# A minibinder on the helical face of a DUF2470 domain

The starting design is a 63-residue helical minibinder set against a DUF2470 domain-containing protein from the Bacteroidota/Chlorobiota group. Every structure and every change in binding described here is computed, not measured.

Target: MEQRDHVLSEEDAARIIDHMNDEHEDDLLLFAQVYAGAAGATSARMTGIDSEGITLDVTVGNDDSKEIRIEFDTTLHTPEDAHRALVDMALNARG

Starting binder: SPERRRMLKRIVRRIMAAIIRRTGDRLAASGRITPREAERIFLTLTMPFNDDPVDAIVDLIEQ

Predicted starting complex, target first:
Amino acid sequence: MEQRDHVLSEEDAARIIDHMNDEHEDDLLLFAQVYAGAAGATSARMTGIDSEGITLDVTVGNDDSKEIRIEFDTTLHTPEDAHRALVDMALNARG
Amino acid sequence: SPERRRMLKRIVRRIMAAIIRRTGDRLAASGRITPREAERIFLTLTMPFNDDPVDAIVDLIEQ
Repeated sequence: MEQRDHVLSEEDAARIIDHMNDEHEDDLLLFAQVYAGAAGATSARMTGIDSEGITLDVTVGNDDSKEIRIEFDTTLHTPEDAHRALVDMALNARG
Repeated sequence: SPERRRMLKRIVRRIMAAIIRRTGDRLAASGRITPREAERIFLTLTMPFNDDPVDAIVDLIEQ
């Protein structure tokens, strides 16, 4: 029986991705601008999350989206770490 | 209907976020918490961990 041998199930990742895309689009845009240097970005969507970071599809104007990767400062060990990491990233990005 | 439920959940999340924002701003203005603590509280309660409170409220509305 597994106890804590994976950080995010596929179900947890999908739920986080959907919620961030539905309710936190502005924060995803800030993540692209602040952490990936995409200062000209006009939209961003989350397409992946795992124990090491998040993946965004980022768009500038009407251009095709580009995939970017943002790594967490530390590897996640629990699902609660993912929540804390996203909150910390957003708080820091908002200044 | 599933479409109505999705719409209700969005509305409930927006109302909850507005209440959380207003409460945090009042606490910060009164000096009970710092502005940064208010922002952390807002992000903690509005970023995804689970939807249990939103689902509970929508369930009551749909009764």

The binder's first helix lies beside target Glu23. Its second runs across target Val87, Ala90, Leu91 and Arg94, and the following loop settles among target Ile16, His19, Met20 and His83. Each round mutates the current lead. Below, mutated residues belong to the binder, and the partners they touch belong to the target.

## The second helix and its flanking loops

Round 1 introduces p.Arg32Ile, in the loop before the second helix, and p.Phe42Val, within that helix. Neither original residue touches the target steadily. Predicted engagement intensifies, and the variant becomes the current lead. The new side chains also lack steady partners, but binder Arg14 now rests against Glu23, and binder Arg36 hydrogen-bonds to the Leu91 backbone. The benefit may be indirect, arising from how the helices settle.

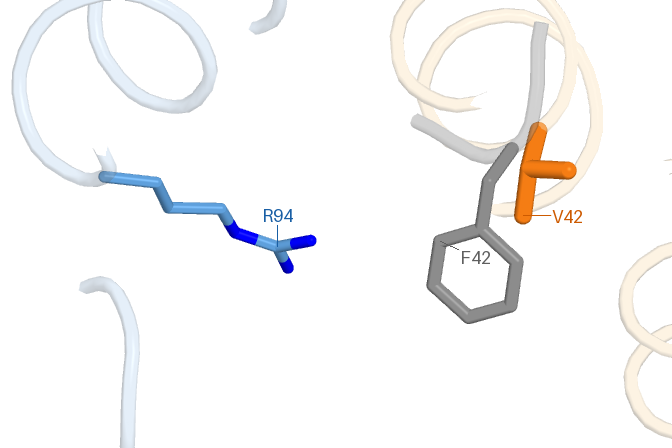
The p.Phe42Val site with target Arg94, showing the old side chain in gray, the new in orange and the target in blue. The close-ups each come from a single predicted structure, whose polar contacts are dashed; the description keeps to bonds found in a majority of the models.

Round 2 pairs p.Arg36Gln with p.Met47Trp. Arg36 holds Leu91, while loop residue Met47 nestles among Met20, His24, Leu86 and Val87. The variant is dropped, as it is predicted to bind far worse. No reliable bound arrangement emerges. A rigid indole may not fit where flexible methionine does, though the mutations cannot be judged separately.

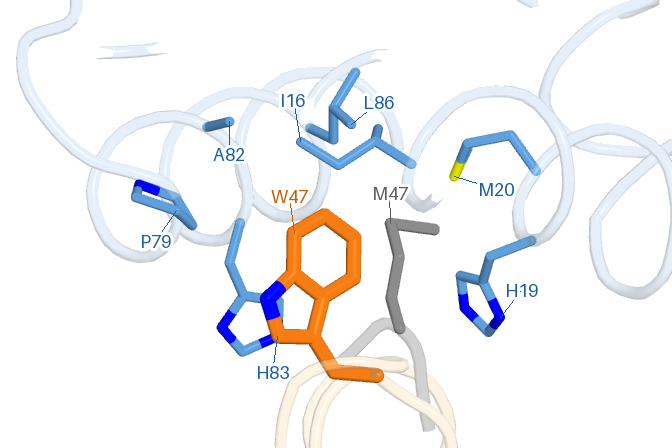
The p.Met47Trp mutation with target His19, Met20, His83 and Leu86.

Round 3 alters the loop with p.Pro48Glu and p.Phe49Tyr. Pro48 touches His19; Phe49 meets Ile16, Pro79 and His83, and its backbone bonds to Arg15. The pair makes predicted binding little different, so the lead stays. Glu48 now lies against His83 and Tyr49 against His19. This exchange of partners suggests that the loop can sit in more than one way.

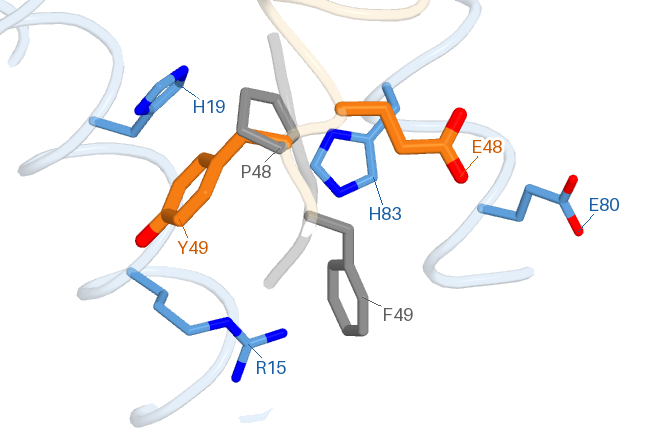
The p.Pro48Glu and p.Phe49Tyr mutations with target His19 and His83, the old binder overlaid on the new pose.

## The surface around target Leu91 and Arg94

Round 4 combines p.Glu39Arg and p.Leu43Met on the second helix. Glu39 touches Leu91 and forms a salt bridge with Arg94; Leu43 covers Val87, Ala90, Leu91 and Arg94. Modelled engagement wanes sharply, and the binder cannot be placed with confidence. A positive charge facing Arg94 is a plausible cause, as is the loss of leucine's branched shape.

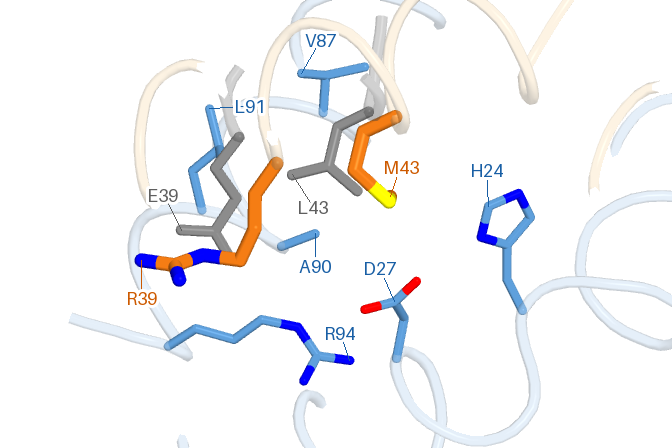
The p.Glu39Arg and p.Leu43Met mutations with target Val87, Ala90, Leu91 and Arg94.

Round 5 tests p.Arg10Ser and p.Leu43Phe. Arg10, on the first helix, pairs with Asp22, and Leu43 occupies its largely nonpolar patch. This variant is set aside, with far poorer predicted binding. Ser10 hydrogen-bonds to Asp22, while Phe43 leaves Leu91 and Arg94 and reaches Met20, His24, Asp27 and Leu86. Binder Met47 loses His24, suggesting that the ring intrudes on its neighbor's space.

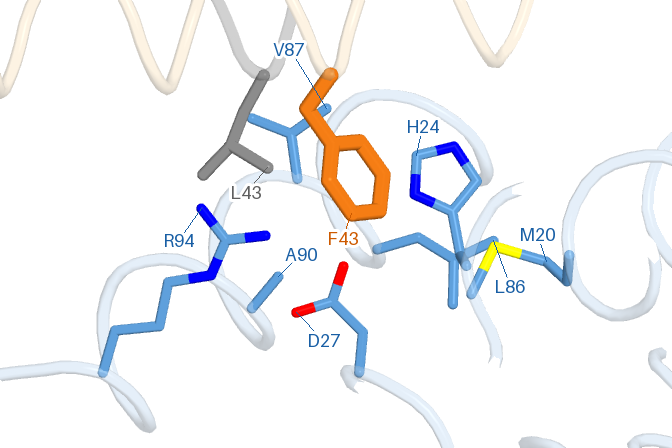
The p.Leu43Phe mutation with target Met20, His24, Leu86 and Val87.

Round 6 brings p.Arg36Glu and p.Leu43Glu, replacing residues that both rest on Leu91. Together they make predicted binding weaker. Glu36 finds no steady partner. Glu43 touches Leu91 and gains a salt bridge to Arg94, but sits near the like-charged Asp27, and binder Glu39 loses its own bridge to Arg94. The new ion pair seems merely to replace an old one, at the cost of nonpolar cover.

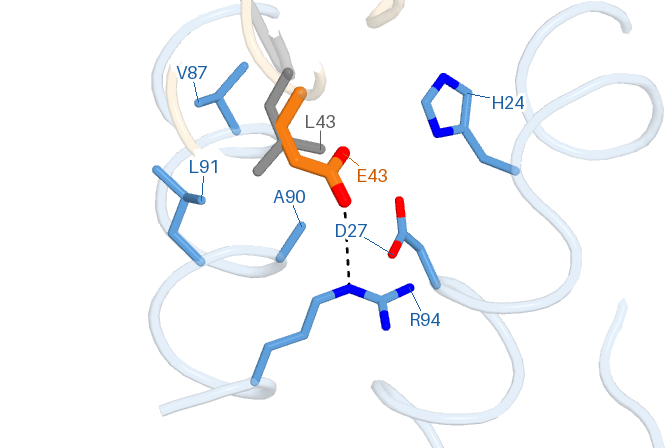
The p.Leu43Glu mutation with target Asp27, Leu91 and Arg94.

Round 7 revisits those positions with p.Arg36Ala and p.Leu43Asp, again removing the arginine that bonds to Leu91 and the leucine beside it. Computed engagement falls steeply. Ala36 has no lasting contact, and Asp43 hydrogen-bonds to His24 close to Asp27. The short carboxylate probably combines charge repulsion with poor coverage of the patch.

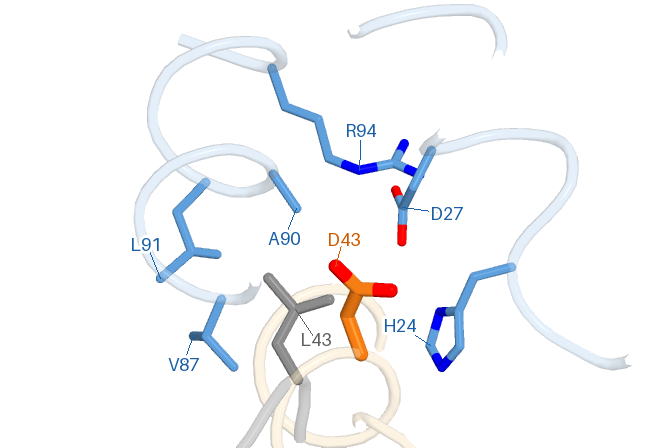
The p.Leu43Asp mutation with target His24, Asp27 and Leu91.

Round 8 applies p.Glu39Tyr and p.Thr46Glu to the second helix. Glu39 pairs with Arg94, and the Thr46 backbone bonds to His19 and His24. The variant is dropped for much worse predicted binding. Tyr39 bonds to Asp27 and Arg94 and lies against Ala90 and Leu91; Glu46 touches His19 and bonds to His24. However, the salt bridge is gone and binder Leu43 loses Leu91 and Arg94, so the tyrosine may displace better contacts than it supplies.

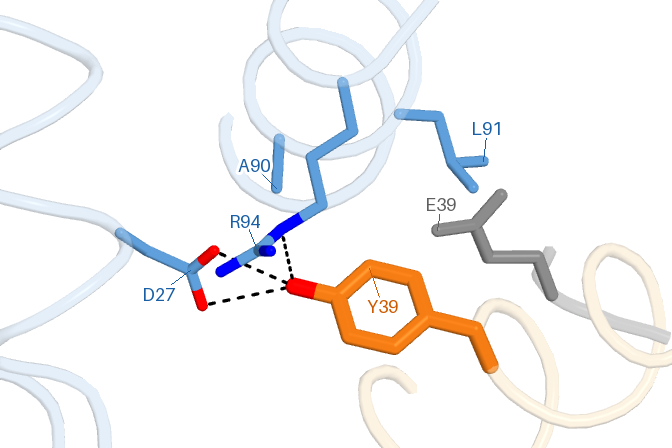
The p.Glu39Tyr mutation with target Asp27, Ala90, Leu91 and Arg94.

## Along both binder helices and into the loop

Round 9 introduces p.Arg14Met and p.Arg36Leu. Arg14 forms a salt bridge with Glu23, and Arg36 bonds to the Leu91 backbone. The mutations make predicted binding far weaker. Met14 has no steady contact, and Leu36 only grazes Leu91. Neither can supply arginine's polar bonds, although that alone need not explain so large a decline.

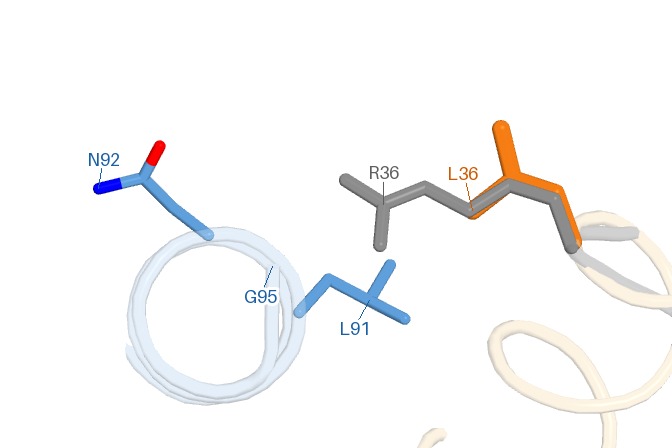
The p.Arg36Leu mutation with target Leu91, Asn92 and Gly95.

Round 10 joins p.Leu43Ala to p.Thr44Arg. Leu43 spans Val87 through Arg94, and the Thr44 backbone bonds to His83. Predicted engagement wanes severely, leaving no trustworthy docked structure. Alanine may leave a gap while arginine crowds the adjacent position.

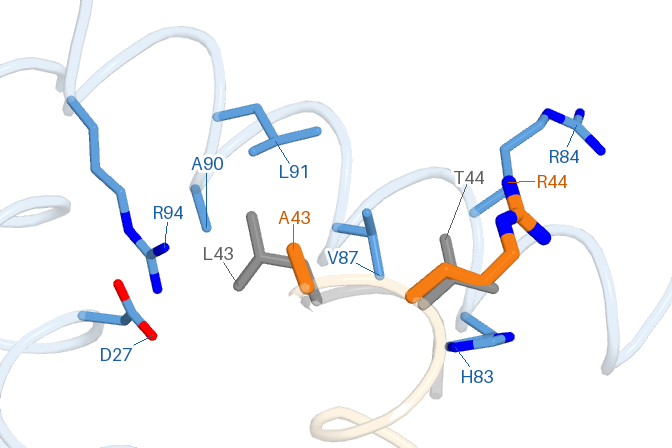
The p.Leu43Ala and p.Thr44Arg mutations with target His83, Val87 and Leu91.

Round 11 tries p.Pro48Ala and p.Phe49Pro, where the lead touches His19 through Pro48, and Arg15, Ile16, Pro79 and His83 through Phe49. The prediction is no clear gain or loss, and the lead is retained. Ala48 meets His83 and Pro49 meets His19. As in round 3, the loop appears to compensate by swapping partners, here without an aromatic ring.

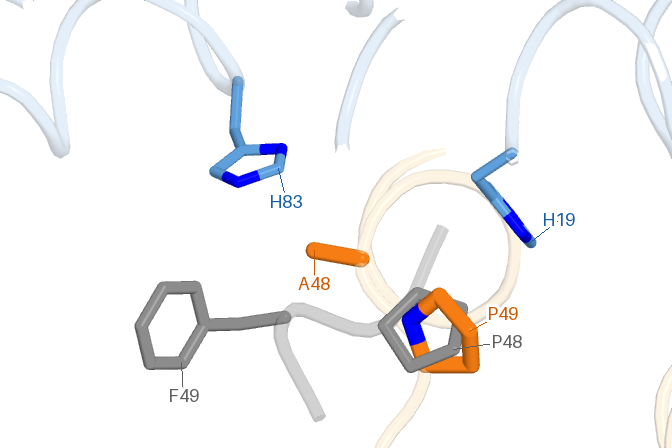
The p.Pro48Ala and p.Phe49Pro mutations with target His19 and His83, the old binder overlaid on the new pose.

Round 12 installs p.Arg14Tyr and p.Thr46Tyr. Arg14 pairs with Glu23, while Thr46 uses its backbone to hold His19 and His24. These changes make modelled binding much weaker. Tyr14 has no steady partner. Tyr46 keeps the backbone bond to His19 and bonds to Glu23, but only leans on His24, and binder Arg13 loses Glu23. Together with round 8, this hints that larger side chains suit position 46 poorly.

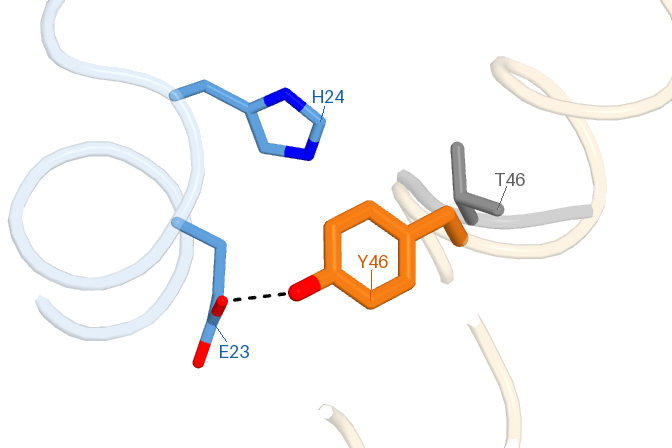
The p.Thr46Tyr mutation with target Glu23 and His24.

Round 13 couples p.Leu43Phe with p.Asp51Glu. Leu43 sits against Ala90 and its neighbors, while loop residue Asp51 just brushes Arg15. Expected engagement drops sharply, and the binder's placement is uncertain. Phenylalanine has now accompanied a large loss alongside different partner mutations, which makes it the likelier cause.

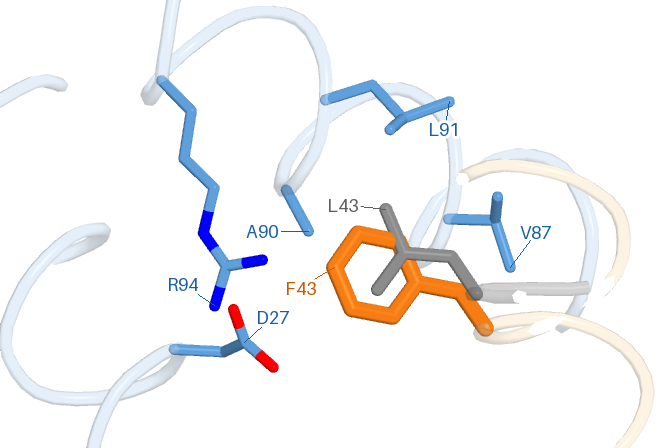
The p.Leu43Phe mutation with target Val87, Ala90, Leu91 and Arg94.

## Binder arginines and the nearby contacts

Round 14 makes p.Arg13Glu and p.Arg40Met. On the first helix, Arg13 lies against His19 and Glu23; on the second, Arg40 touches Leu91 and pairs with Asp88. The variant is discarded, being predicted to bind worse. Glu13 scarcely reaches His19, and Met40 keeps Leu91 without the salt bridge. Binder Arg21 picks up Glu23, but this apparently does not offset removing positive charge from an acidic neighborhood.

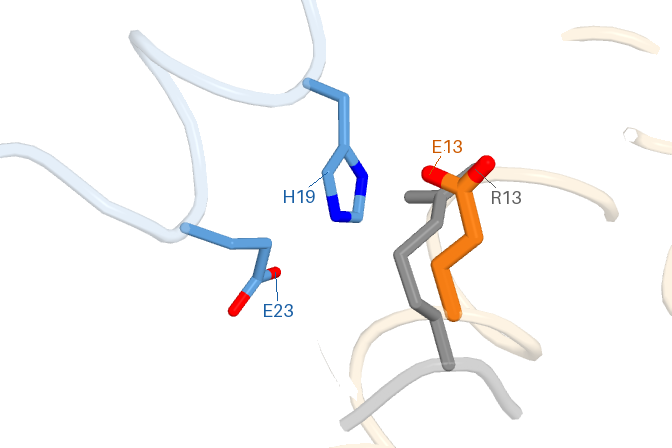
The p.Arg13Glu mutation with target His19 and Glu23.

Round 15 combines p.Arg14Asn and p.Arg36Phe, replacing the arginines that bond to Glu23 and the Leu91 backbone. They leave predicted binding about the same, and the lead stands. Asn14 and Phe36 make only glancing contact with those residues. Neither arginine therefore seems indispensable, and the contacts do not explain why round 9 fares so much worse.

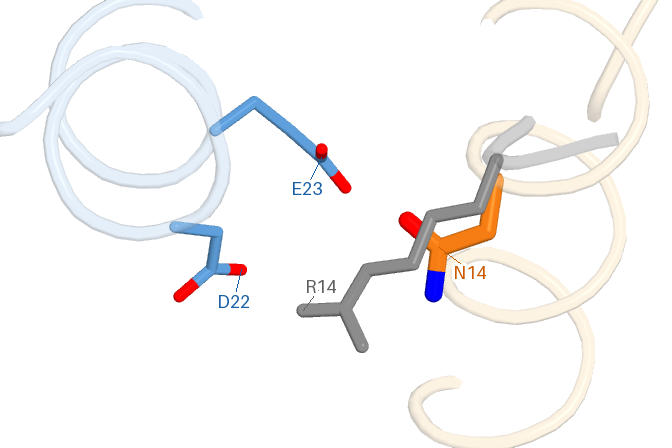
The p.Arg14Asn mutation with target Asp22 and Glu23.

Round 16 trims side chains with p.Arg14Ala and p.Leu43Ala, where the lead holds Glu23 and the patch around Ala90. Predicted engagement wanes. Ala14 has no stable contact, and Ala43 retains only Leu91. Binder Thr46 also loses its bond to His19, and Met47 loses Leu86. Since round 15 tolerates the loss of Arg14, the missing leucine is the stronger suspect.

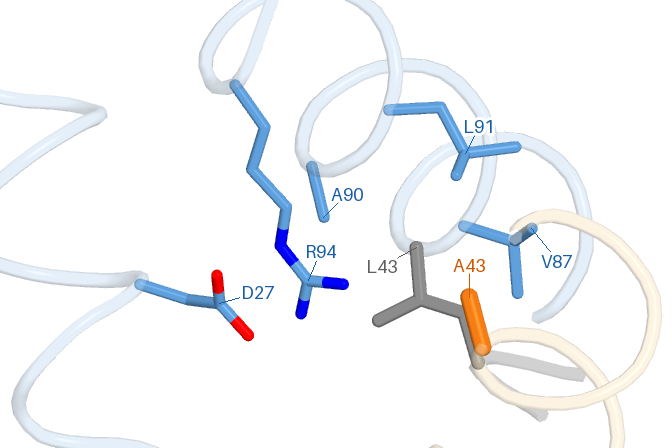
The p.Leu43Ala mutation with target Val87, Ala90, Leu91 and Arg94.

## The surface around target Arg15 and His19

Round 17 introduces p.Phe49His and p.Leu60Ala. Phe49 touches Ile16, Pro79 and His83, with a backbone bond to Arg15; Leu60, on the third helix, has no steady target contact. The variant is a keeper, predicted to bind better, and becomes the current lead. His49 preserves the Arg15 bond and the His83 contact, while binder Asn50 gains a hydrogen bond to Arg15. The smaller, polar ring may seat the loop better, but an indirect contribution from Ala60 is equally possible.

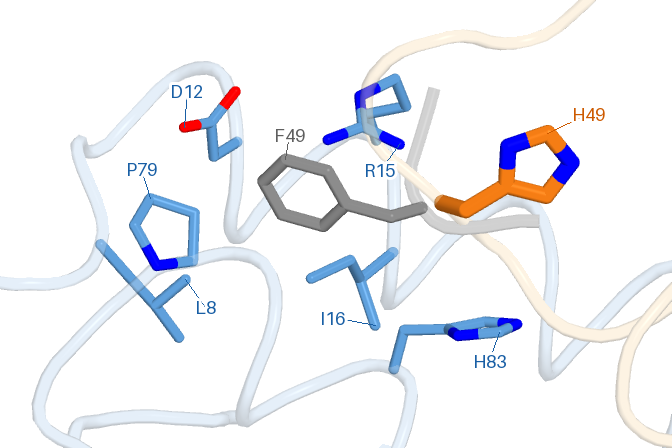
The p.Phe49His mutation with target Arg15, Ile16, Pro79 and His83.

Round 18 tests p.Arg13Val and p.His49Tyr on this lead. Arg13 touches His19 and Glu23, and His49 engages Arg15 and His83. The pair makes predicted binding weaker. Val13 keeps only Glu23. Tyr49 retains histidine's contacts, though binder Asn50 now bonds to Arg15 through its backbone instead. Tyrosine is tolerated in round 3, so losing Arg13 may matter more, in keeping with round 14.

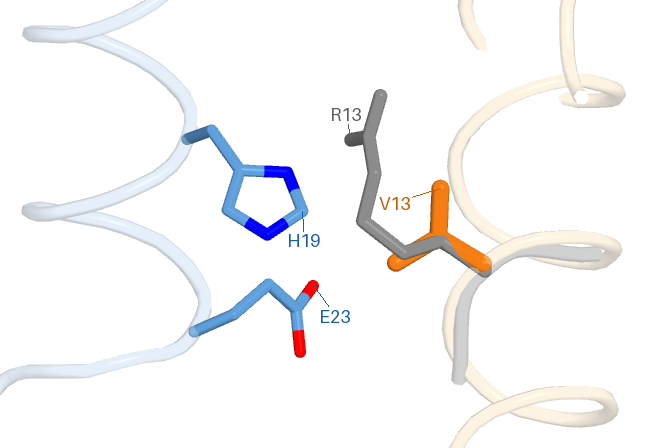
The p.Arg13Val mutation with target His19 and Glu23.

Round 19 pairs p.Arg14Lys with p.Pro48Ala. Arg14 bridges to Glu23, and in this lead Pro48 fits against Ile16, His19 and Met20. Computed engagement weakens greatly. Lys14 has no steady partner despite its charge, Ala48 only skims His19 and His83, and binder Asn50 loses its bond to Arg15. Proline may help shape this version of the loop, although alanine is tolerated beside Pro49 in round 11.

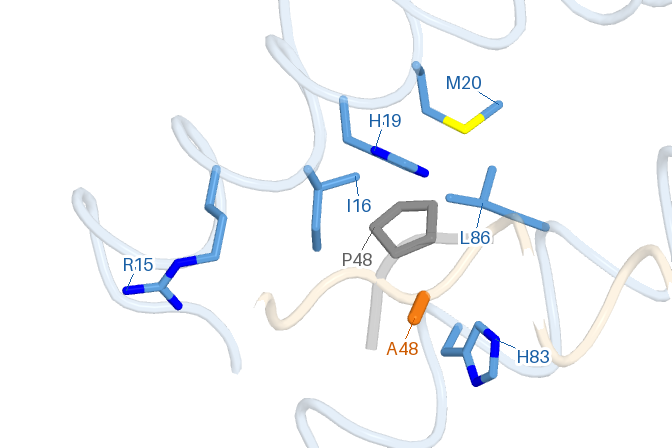
The p.Pro48Ala mutation with target Ile16, His19, Met20 and His83.

## The assembled interface

The best design is the round 17 lead, carrying p.Arg32Ile, p.Phe42Val, p.Phe49His and p.Leu60Ala. It is predicted to bind far better than the start, with a confidently modelled interface. Of its mutated residues, only His49 steadily touches the target.

Final binder: SPERRRMLKRIVRRIMAAIIRRTGDRLAASGIITPREAERIVLTLTMPHNDDPVDAIVDAIEQ

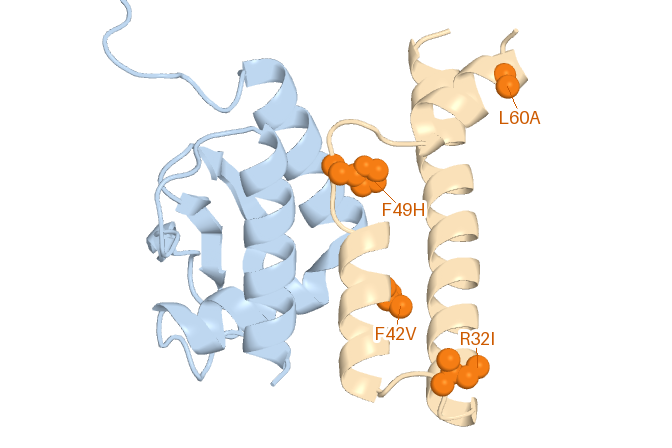
The final complex, with the target pale blue, the binder pale orange and side chains that differ from the start as orange spheres.

Because mutations always arrive in pairs, the preferences at individual positions are inferences. The predictions favor a nonpolar center on the binder: Leu43 against target Ala90, Leu91 and Arg94, and flexible Met47 against target Met20, His24 and Val87. Beside them, they favor acidic Glu39 facing target Arg94, and compact threonines at 44 and 46, whose backbones bond to the target's histidines.

The binder's loop is more adaptable, but does best with Pro48 against target Ile16, His19 and Met20, His49 beside target His83, and Asn50 bonding to target Arg15. Arginines at binder positions 10, 13 and 14 suit the acidic edge at target Asp22 and Glu23, and those at 36 and 40 rest on target Leu91, though Arg14 and Arg36 can be replaced in at least one combination.

The predictions argue against acidic, aromatic or very small side chains at binder position 43, where even methionine appears only in a poorer variant. They also discourage a positive charge or tyrosine at 39, and extra bulk at 44, 46 or 47, where a larger side chain risks disturbing the contacts its neighbors already make.